Sequence variants of a minibinder against a Lysobacter peptidase C-terminal domain protein

The target was a peptidase C-terminal archaeal/bacterial domain-containing protein from Lysobacter, possibly one domain of it: MRKIPLTLFAAGLFALGSAHAADPSLRLGHQTSGKLSESNRPSDNGGRNQDYTLRLEAGQLIAISAKSTDFDPVLVLFAPDGSKLAENDDRADGDTNSLIVASTSIAGDYLVRLNSLGSGENAVGAYTIKASVVSDD

The starting binder had 64 residues: LVRLFRQSIIFSVKNPEDWSGALRRTLDAFMAEMRAKGLLSPADQRELERAYERAARRIEEAIQ

A model of the two together, with the target as the first chain:
Amino acid sequence: MRKIPLTLFAAGLFALGSAHAADPSLRLGHQTSGKLSESNRPSDNGGRNQDYTLRLEAGQLIAISAKSTDFDPVLVLFAPDGSKLAENDDRADGDTNSLIVASTSIAGDYLVRLNSLGSGENAVGAYTIKASVVSDD
Amino acid sequence: LVRLFRQSIIFSVKNPEDWSGALRRTLDAFMAEMRAKGLLSPADQRELERAYERAARRIEEAIQ
Repeated sequence: MRKIPLTLFAAGLFALGSAHAADPSLRLGHQTSGKLSESNRPSDNGGRNQDYTLRLEAGQLIAISAKSTDFDPVLVLFAPDGSKLAENDDRADGDTNSLIVASTSIAGDYLVRLNSLGSGENAVGAYTIKASVVSDD
Repeated sequence: LVRLFRQSIIFSVKNPEDWSGALRRTLDAFMAEMRAKGLLSPADQRELERAYERAARRIEEAIQ
């Protein structure tokens, strides 16, 4: 009697269900260094993307800064309910940094989206990103 | 009013020089709205200017 131990084989694949696909977290007050490459997700701007989570309380005023000498960084901030709170959308600058300053109306996990502007080699490279509390109630 | 002003602060800039102008415009627009509604006393205005100054110092520190 020939058995197919596919169940055992499939169970082995399911054992990898704890693989980490979650976006990394920012720590308030700490600079994070990173790199965009062609292995990153594509962005709507023709460039590359890295998302971060950021746990915030209600009633904070925060600053989020991104800098790169390799590409033009664009930041987007989403509230826990998925609404877009702010976006750097000035594509004409060619500047080396981006800044969002935003108040928080609800507590929860915010999404900080870093996109590069441009395409090809101009859309990849090293960056820093930092989120800081400017004031709290 | 200071809490309401803080809750109205949302802006983004690509040039670091531009943030101070964006913050000033936010305060001025907030005060104009409160003034038009009869909700801005002289004491409130002074408190808001102090809140603006604190926010500006902290933003400058945060982007270092």

The site lay mainly along the target's strands. Binder Ile9, Phe11 and Val13, in and just before a short strand, made backbone hydrogen bonds with target Ser103, Val101 and Leu99, and rested against target Leu61, Val101 and Leu99, respectively. The following binder loop met target Asp72 and Asp95, while the second and third helices added contacts around target Leu99, Val101 and Val134. All structures and binding outcomes here were computed, not measured. Each step was compared with the parent sequence, meaning the best design up to that point.

1. The predicted effect of R3E+R58K on binding was negligible, and the parent sequence was kept. In the binder's first helix, Arg3 had only grazed target Asp137, and Glu3 found no stable partner. In the third helix, Lys58 lay against target Val134 as arginine had, preserving a long, positively charged side chain.

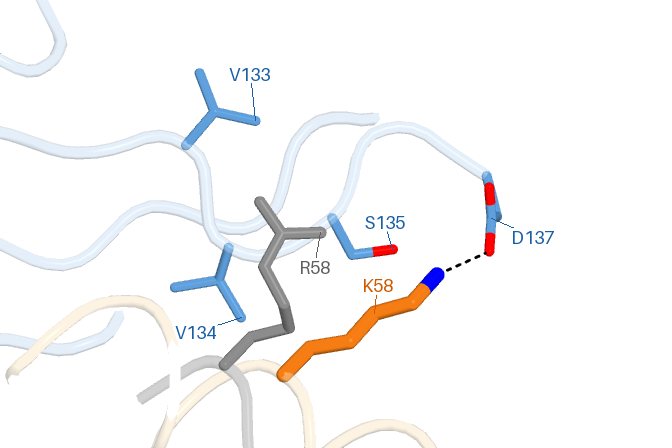
R58K is shown with the old side chain in gray, the new one in orange, and target Val133, Val134, Ser135 and Asp137 in blue. Each close-up shows one of several predicted models, with close polar atoms joined by dashes; the text follows the consensus of the predictions, so the two can differ.

2. The K14T variant was predicted to keep about the parent's affinity and was not adopted. Lys14, in the binder loop, had formed a salt bridge with target Asp72 and a hydrogen bond to the target Pro73 backbone. Threonine lost both but touched target Asn88 and Asp90, while binder Ile10 gained contact with target Leu85 and Ala86, perhaps in compensation.

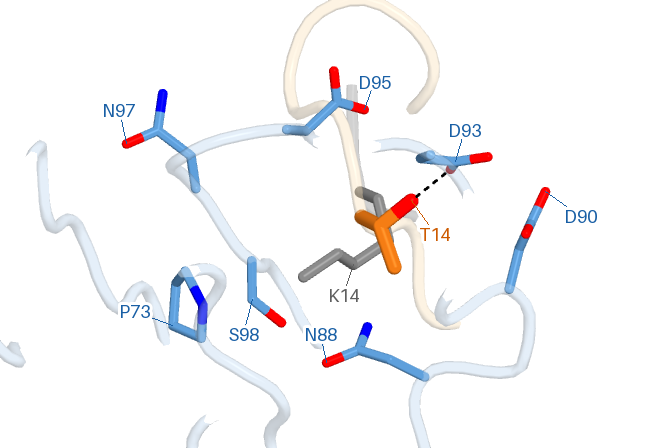
K14T is shown with target residues including Pro73, Asn88, Asp90 and Ser98.

3. Adding A62K+I63Y was expected to weaken binding, so both were dropped. Near the end of the binder's third helix, Lys62 reached target Val134 where alanine had made only marginal contacts. Tyr63 kept isoleucine's contact with target Leu99 and hydrogen-bonded to target Ala63 and Ser132, but lost a backbone bond to target Lys67. The broader contact did not explain the decline.

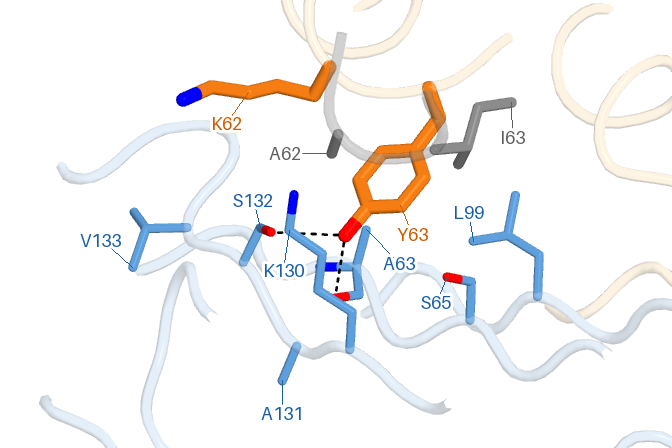
A62K+I63Y is shown with target residues including Ala63, Ser65, Leu99 and Ser132.

4. With I9V+S12E, computed binding came out about equal to that of the parent sequence, which stayed in place. Binder Val9 retained the contact with target Leu61 and the backbone pairing with target Ser103. In the binder strand, Glu12 kept serine's hydrogen bond to the target Glu87 backbone but not the one to target Asn88. Valine, branched and nonpolar like isoleucine, appeared to be an adequate substitute in this pair.

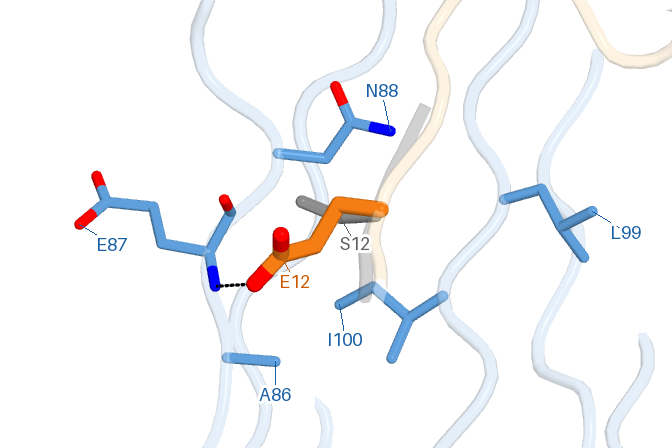
S12E is shown with target Ala86, Glu87, Asn88, Leu99 and Ile100.

5. The modelled effect of I9K was unfavorable, and it was set aside. Ile9, just before the binder strand, had rested on target Leu61 and paired with the target Ser103 backbone. Lysine did neither and merely brushed target Val101 and Ala102, suggesting that a charge was poorly suited to this nonpolar spot.

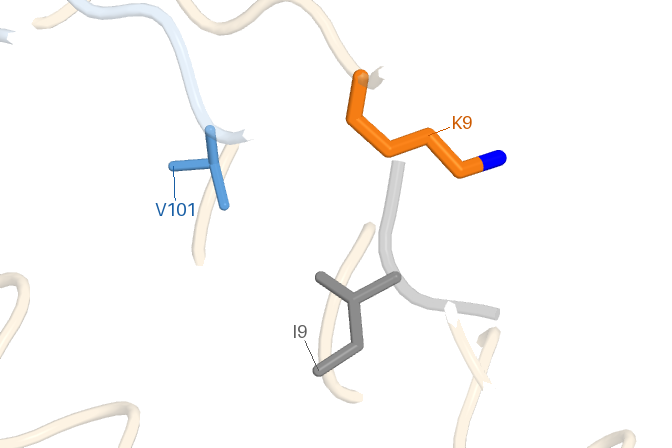
I9K is shown with target Val101, with the old binder overlaid on the new pose.

6. The R58V variant was predicted to lose affinity and was discarded. Both arginine and valine at this third-helix position touched target Val134, so that contact did not explain the loss. Since lysine had been tolerated in step 1, length or positive charge may have mattered near the target's acidic Asp136 and Asp137.

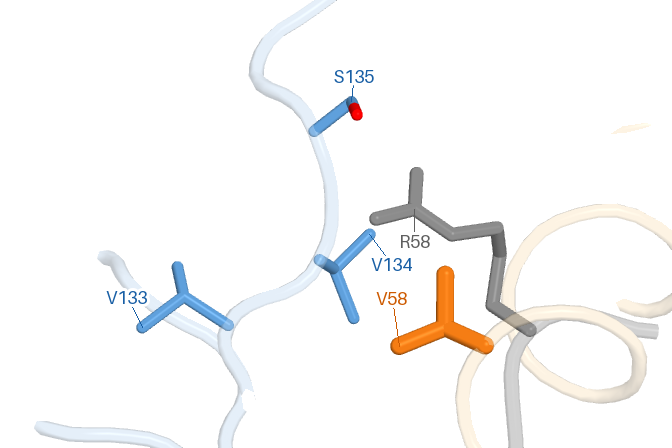
R58V is shown with target Val133, Val134 and Ser135.

7. Introducing I9L+F11I made predicted binding weaker, leaving the parent unchanged. Binder Leu9 still met target Leu61 and paired with target Ser103. Binder Ile11 kept the backbone bond to target Val101 but lost the packing that phenylalanine had supplied, and its neighbors Ile10 and Ser12 lost packing too. The strand may have sat less snugly, although neither mutation was tested alone.

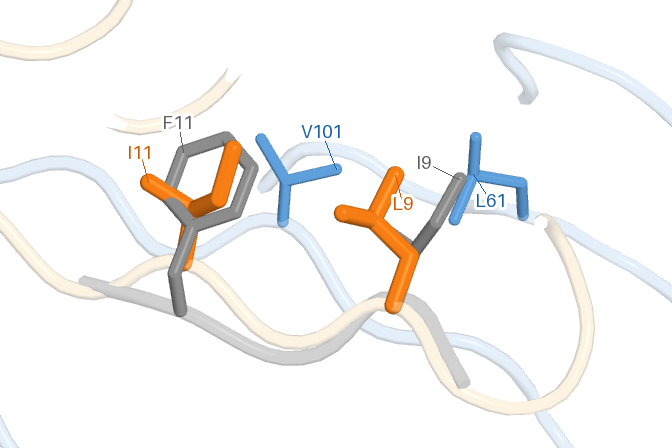
I9L+F11I is shown with target Leu61 and Val101.

8. With Q7D, modelled binding roughly matched that of the parent sequence, which was retained. Both glutamine and aspartate at this first-helix position hydrogen-bonded to target Ser103 through their own backbone, an interaction that need not depend on the side chain.

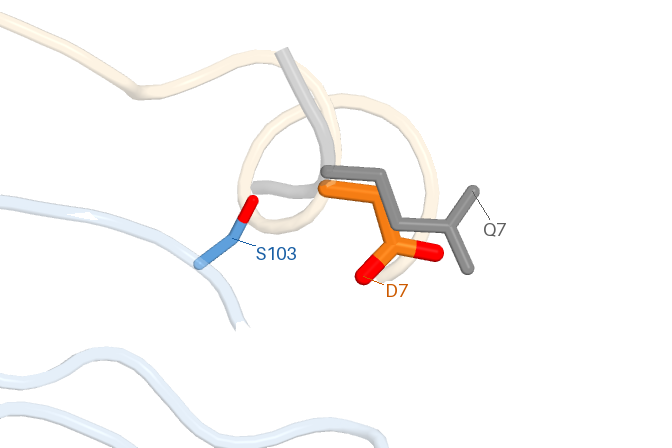
Q7D is shown with target Ser103.

9. The computed effect of N15R+R58V was unfavorable, and neither mutation was kept. In the binder loop, Asn15 had made a backbone hydrogen bond to target Asp95, whereas Arg15 held no lasting contact. Binder Val58 still touched target Val134, but binder Ile59 no longer did. R58V had been unfavorable alone, so the contribution of N15R remained unclear.

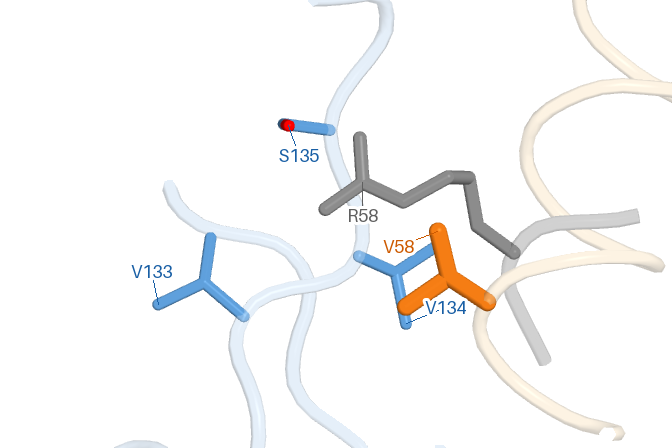
R58V is shown beside target Val133, Val134 and Ser135.

10. The Q7R variant was expected to have much the same affinity as the parent and did not replace it. The backbone hydrogen bond to target Ser103 persisted. With either charge tolerated, the side chain at binder position 7 seemed to contribute little.

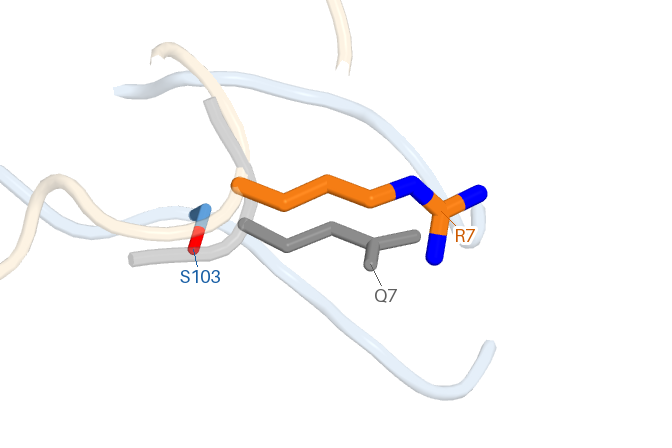
Q7R is shown with target Ser103.

11. Adding R6A+I10N weakened modelled binding, and the pair was rejected. Arg6, in the binder's first helix, had lightly touched the target's acidic end, which alanine did not reach. In the binder strand, Asn10 exchanged isoleucine's packing against target Ala102 for a hydrogen bond to the target Leu85 backbone. Either the lost charge or the lost nonpolar surface could have been responsible.

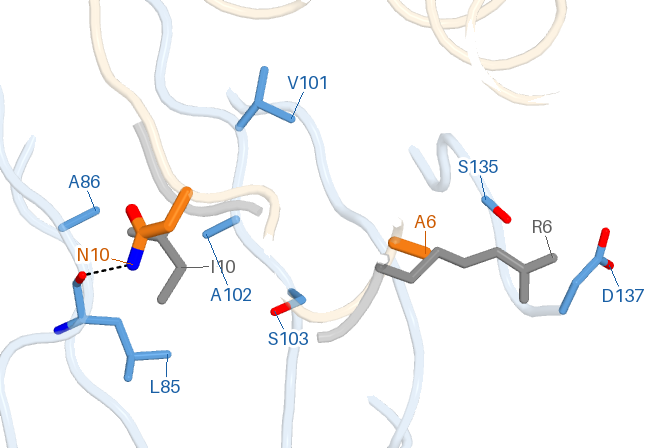
R6A+I10N is shown with target residues including Leu85, Ala102, Ser135 and Asp137.

12. With R6K+Q64R, predicted binding came out about level, and the parent sequence stood. Binder Lys6 replaced arginine's glancing contacts with a hydrogen bond to target Ser135 and a salt bridge to target Asp137. The binder's last residue only skimmed target Lys67, before and after. The new polar bonds may have done little more than replace bonds to water.

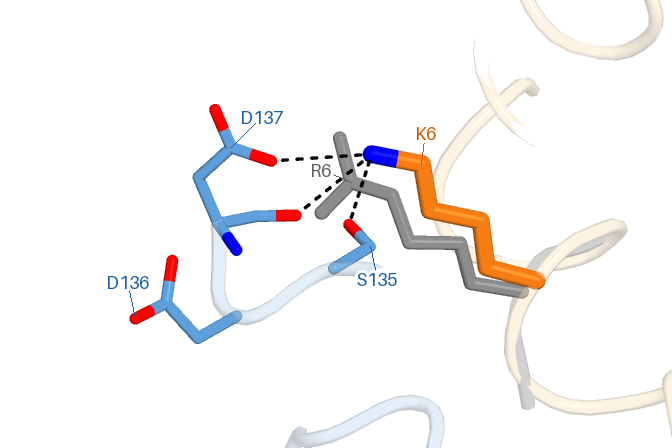
R6K is shown with target Ser135, Asp136 and Asp137.

13. The predicted effect of Q7M+I9F was unfavorable, so it was not carried forward. Binder Met7 added contacts with target Gly59, Ser103 and Ser105, and binder Phe9 preserved isoleucine's interactions with target Leu61 and Ser103. These contacts offered no clear cause, though the ring may have fitted less comfortably than isoleucine.

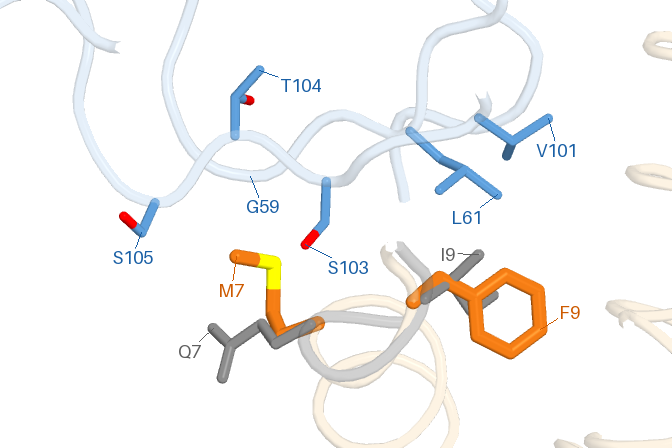
Q7M+I9F is shown with target residues including Gly59, Leu61, Ser103 and Ser105.

14. The I9N variant was predicted to lose a great deal of affinity and was dropped. Asparagine gave up both the packing against target Leu61 and the pairing with target Ser103, and binder Gln7 also lost its bond to that serine. New contacts from binder Leu1 and Val2 evidently did not compensate. Even an uncharged polar side chain seemed unsuitable here.

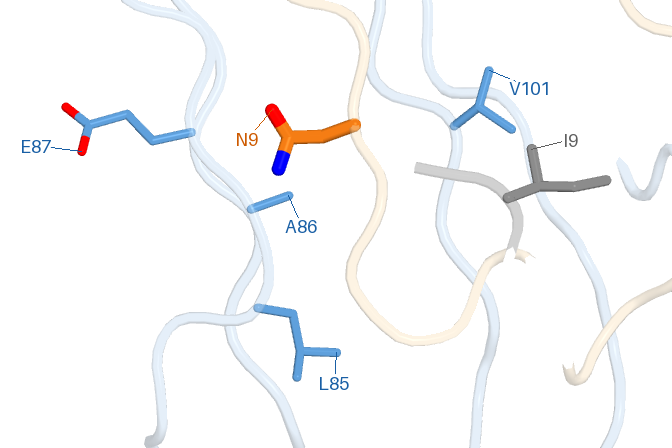
I9N is shown with target Leu85, Ala86, Glu87 and Val101, with the old binder overlaid on the new pose.

15. Introducing I9R made computed binding far weaker, and the parent was kept. Arg9 had no stable contact with the target, and the binder shifted. Binder Gln7 lost its bond to target Ser103, Ile10 left target Ala102, and Phe11 no longer paired with target Val101. This suggested that Ile9 had helped hold the adjoining strand in place.

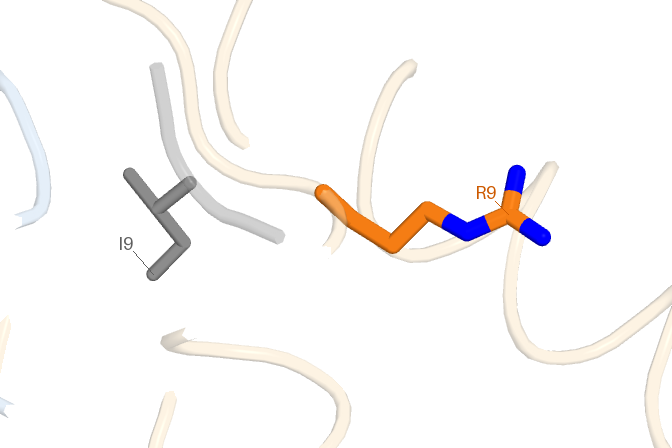
I9R is shown with the old binder overlaid on the new pose and no target residue near enough to draw.

16. With N15E, predicted binding came out far stronger, and this variant became the parent sequence. Glu15 lost the binder loop's backbone bond to target Asp95 and scarcely touched that residue. Elsewhere, binder Arg6 gained a salt bridge with target Asp136 and a hydrogen bond to the target Val134 backbone, while binder Ser12 lost contact with target Ile100 and binder Ile63 lost its bond to target Lys67. The Arg6 interactions may have helped, but the local contacts did not explain so large a gain.

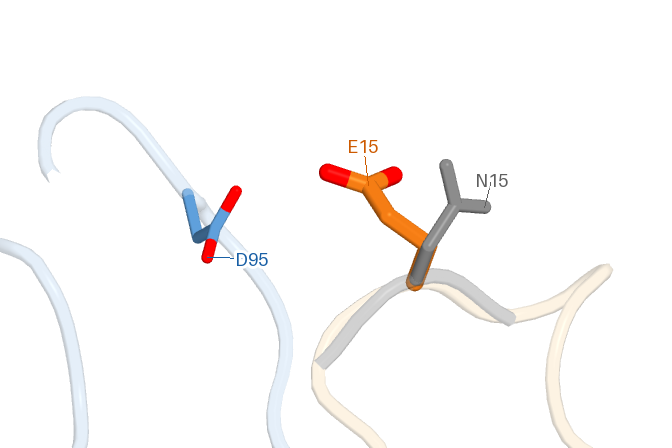
N15E is shown with target Asp95.

17. The modelled effect of D18E+S20R was favorable, and both mutations joined N15E in the parent sequence. Neither position, both in the binder's second helix, held a steady contact with the target before or after. An indirect effect was plausible, since glutamate and arginine generally favor helices more than aspartate and serine do, but neither mutation could be credited separately.

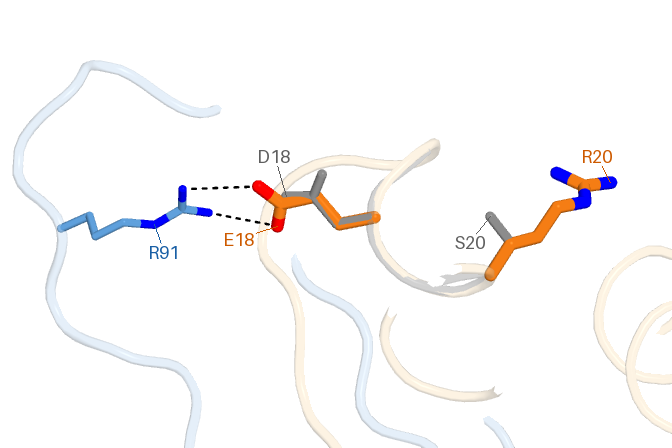
D18E+S20R is shown with target Arg91.

18. The I10L+R58I variant was predicted to lose affinity sharply and was rejected. In the current parent, binder Ile10 lay against target Leu85, Ala86 and Ala102, of which leucine kept only the last. Binder Arg58 had hydrogen-bonded to target Ser135 and Asp137 and formed a salt bridge with the latter, whereas isoleucine only rested on target Val134. Binder Arg6 also lost its contacts with target Leu61 and Val134. The result echoed R58V, although I10L may have shared the cost.

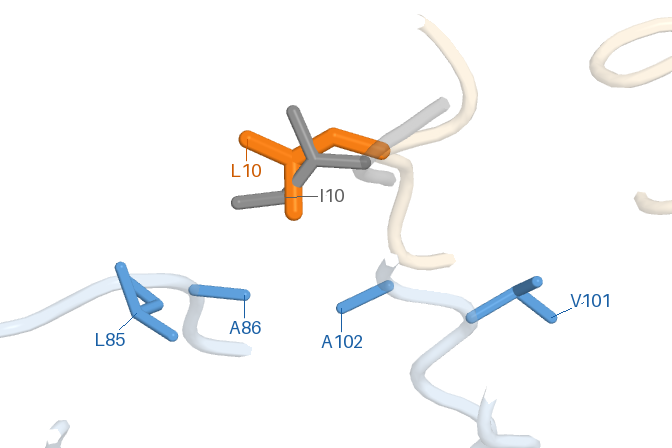
I10L is shown with target Leu85, Ala86, Val101 and Ala102.

The best design overall carried N15E+D18E+S20R, with a confidently modelled interface and far better predicted binding than the start: LVRLFRQSIIFSVKEPEEWRGALRRTLDAFMAEMRAKGLLSPADQRELERAYERAARRIEEAIQ

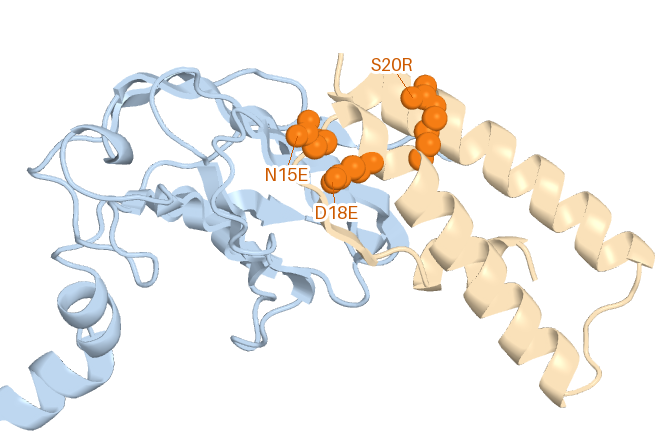
The final complex is shown with the target in pale blue, the binder in pale orange, and the side chains changed by N15E+D18E+S20R as orange spheres.

For this target, the predictions favored a binder whose residues 9 to 13 paired with the backbone of target Leu99 to Ser103 and covered the neighboring nonpolar surface. Binder position 9 appeared to need a compact, beta-branched hydrophobic side chain against target Leu61, namely isoleucine or possibly valine. Lysine was unfavorable there, and asparagine and arginine much more so. Leucine and phenylalanine at that position, and replacements of binder Ile10 and Phe11, also fared worse, though only tested alongside other mutations. Binder Trp19, Ile59 and Ile63 completed the nonpolar contact around target Leu99, Val101 and Val134.

Around this core, the predictions favored a long, positive side chain at binder position 58, and less certainly at position 6, facing the target's acidic end. They also favored binder Glu15, despite the like charge of nearby target Asp95, and binder Glu18 together with Arg20. Binder positions 7 and 14 tolerated the single changes tried. The changes to avoid were polar or charged residues at binder position 9, short nonpolar ones at position 58, and the bulkier Lys62 and Tyr63 combination.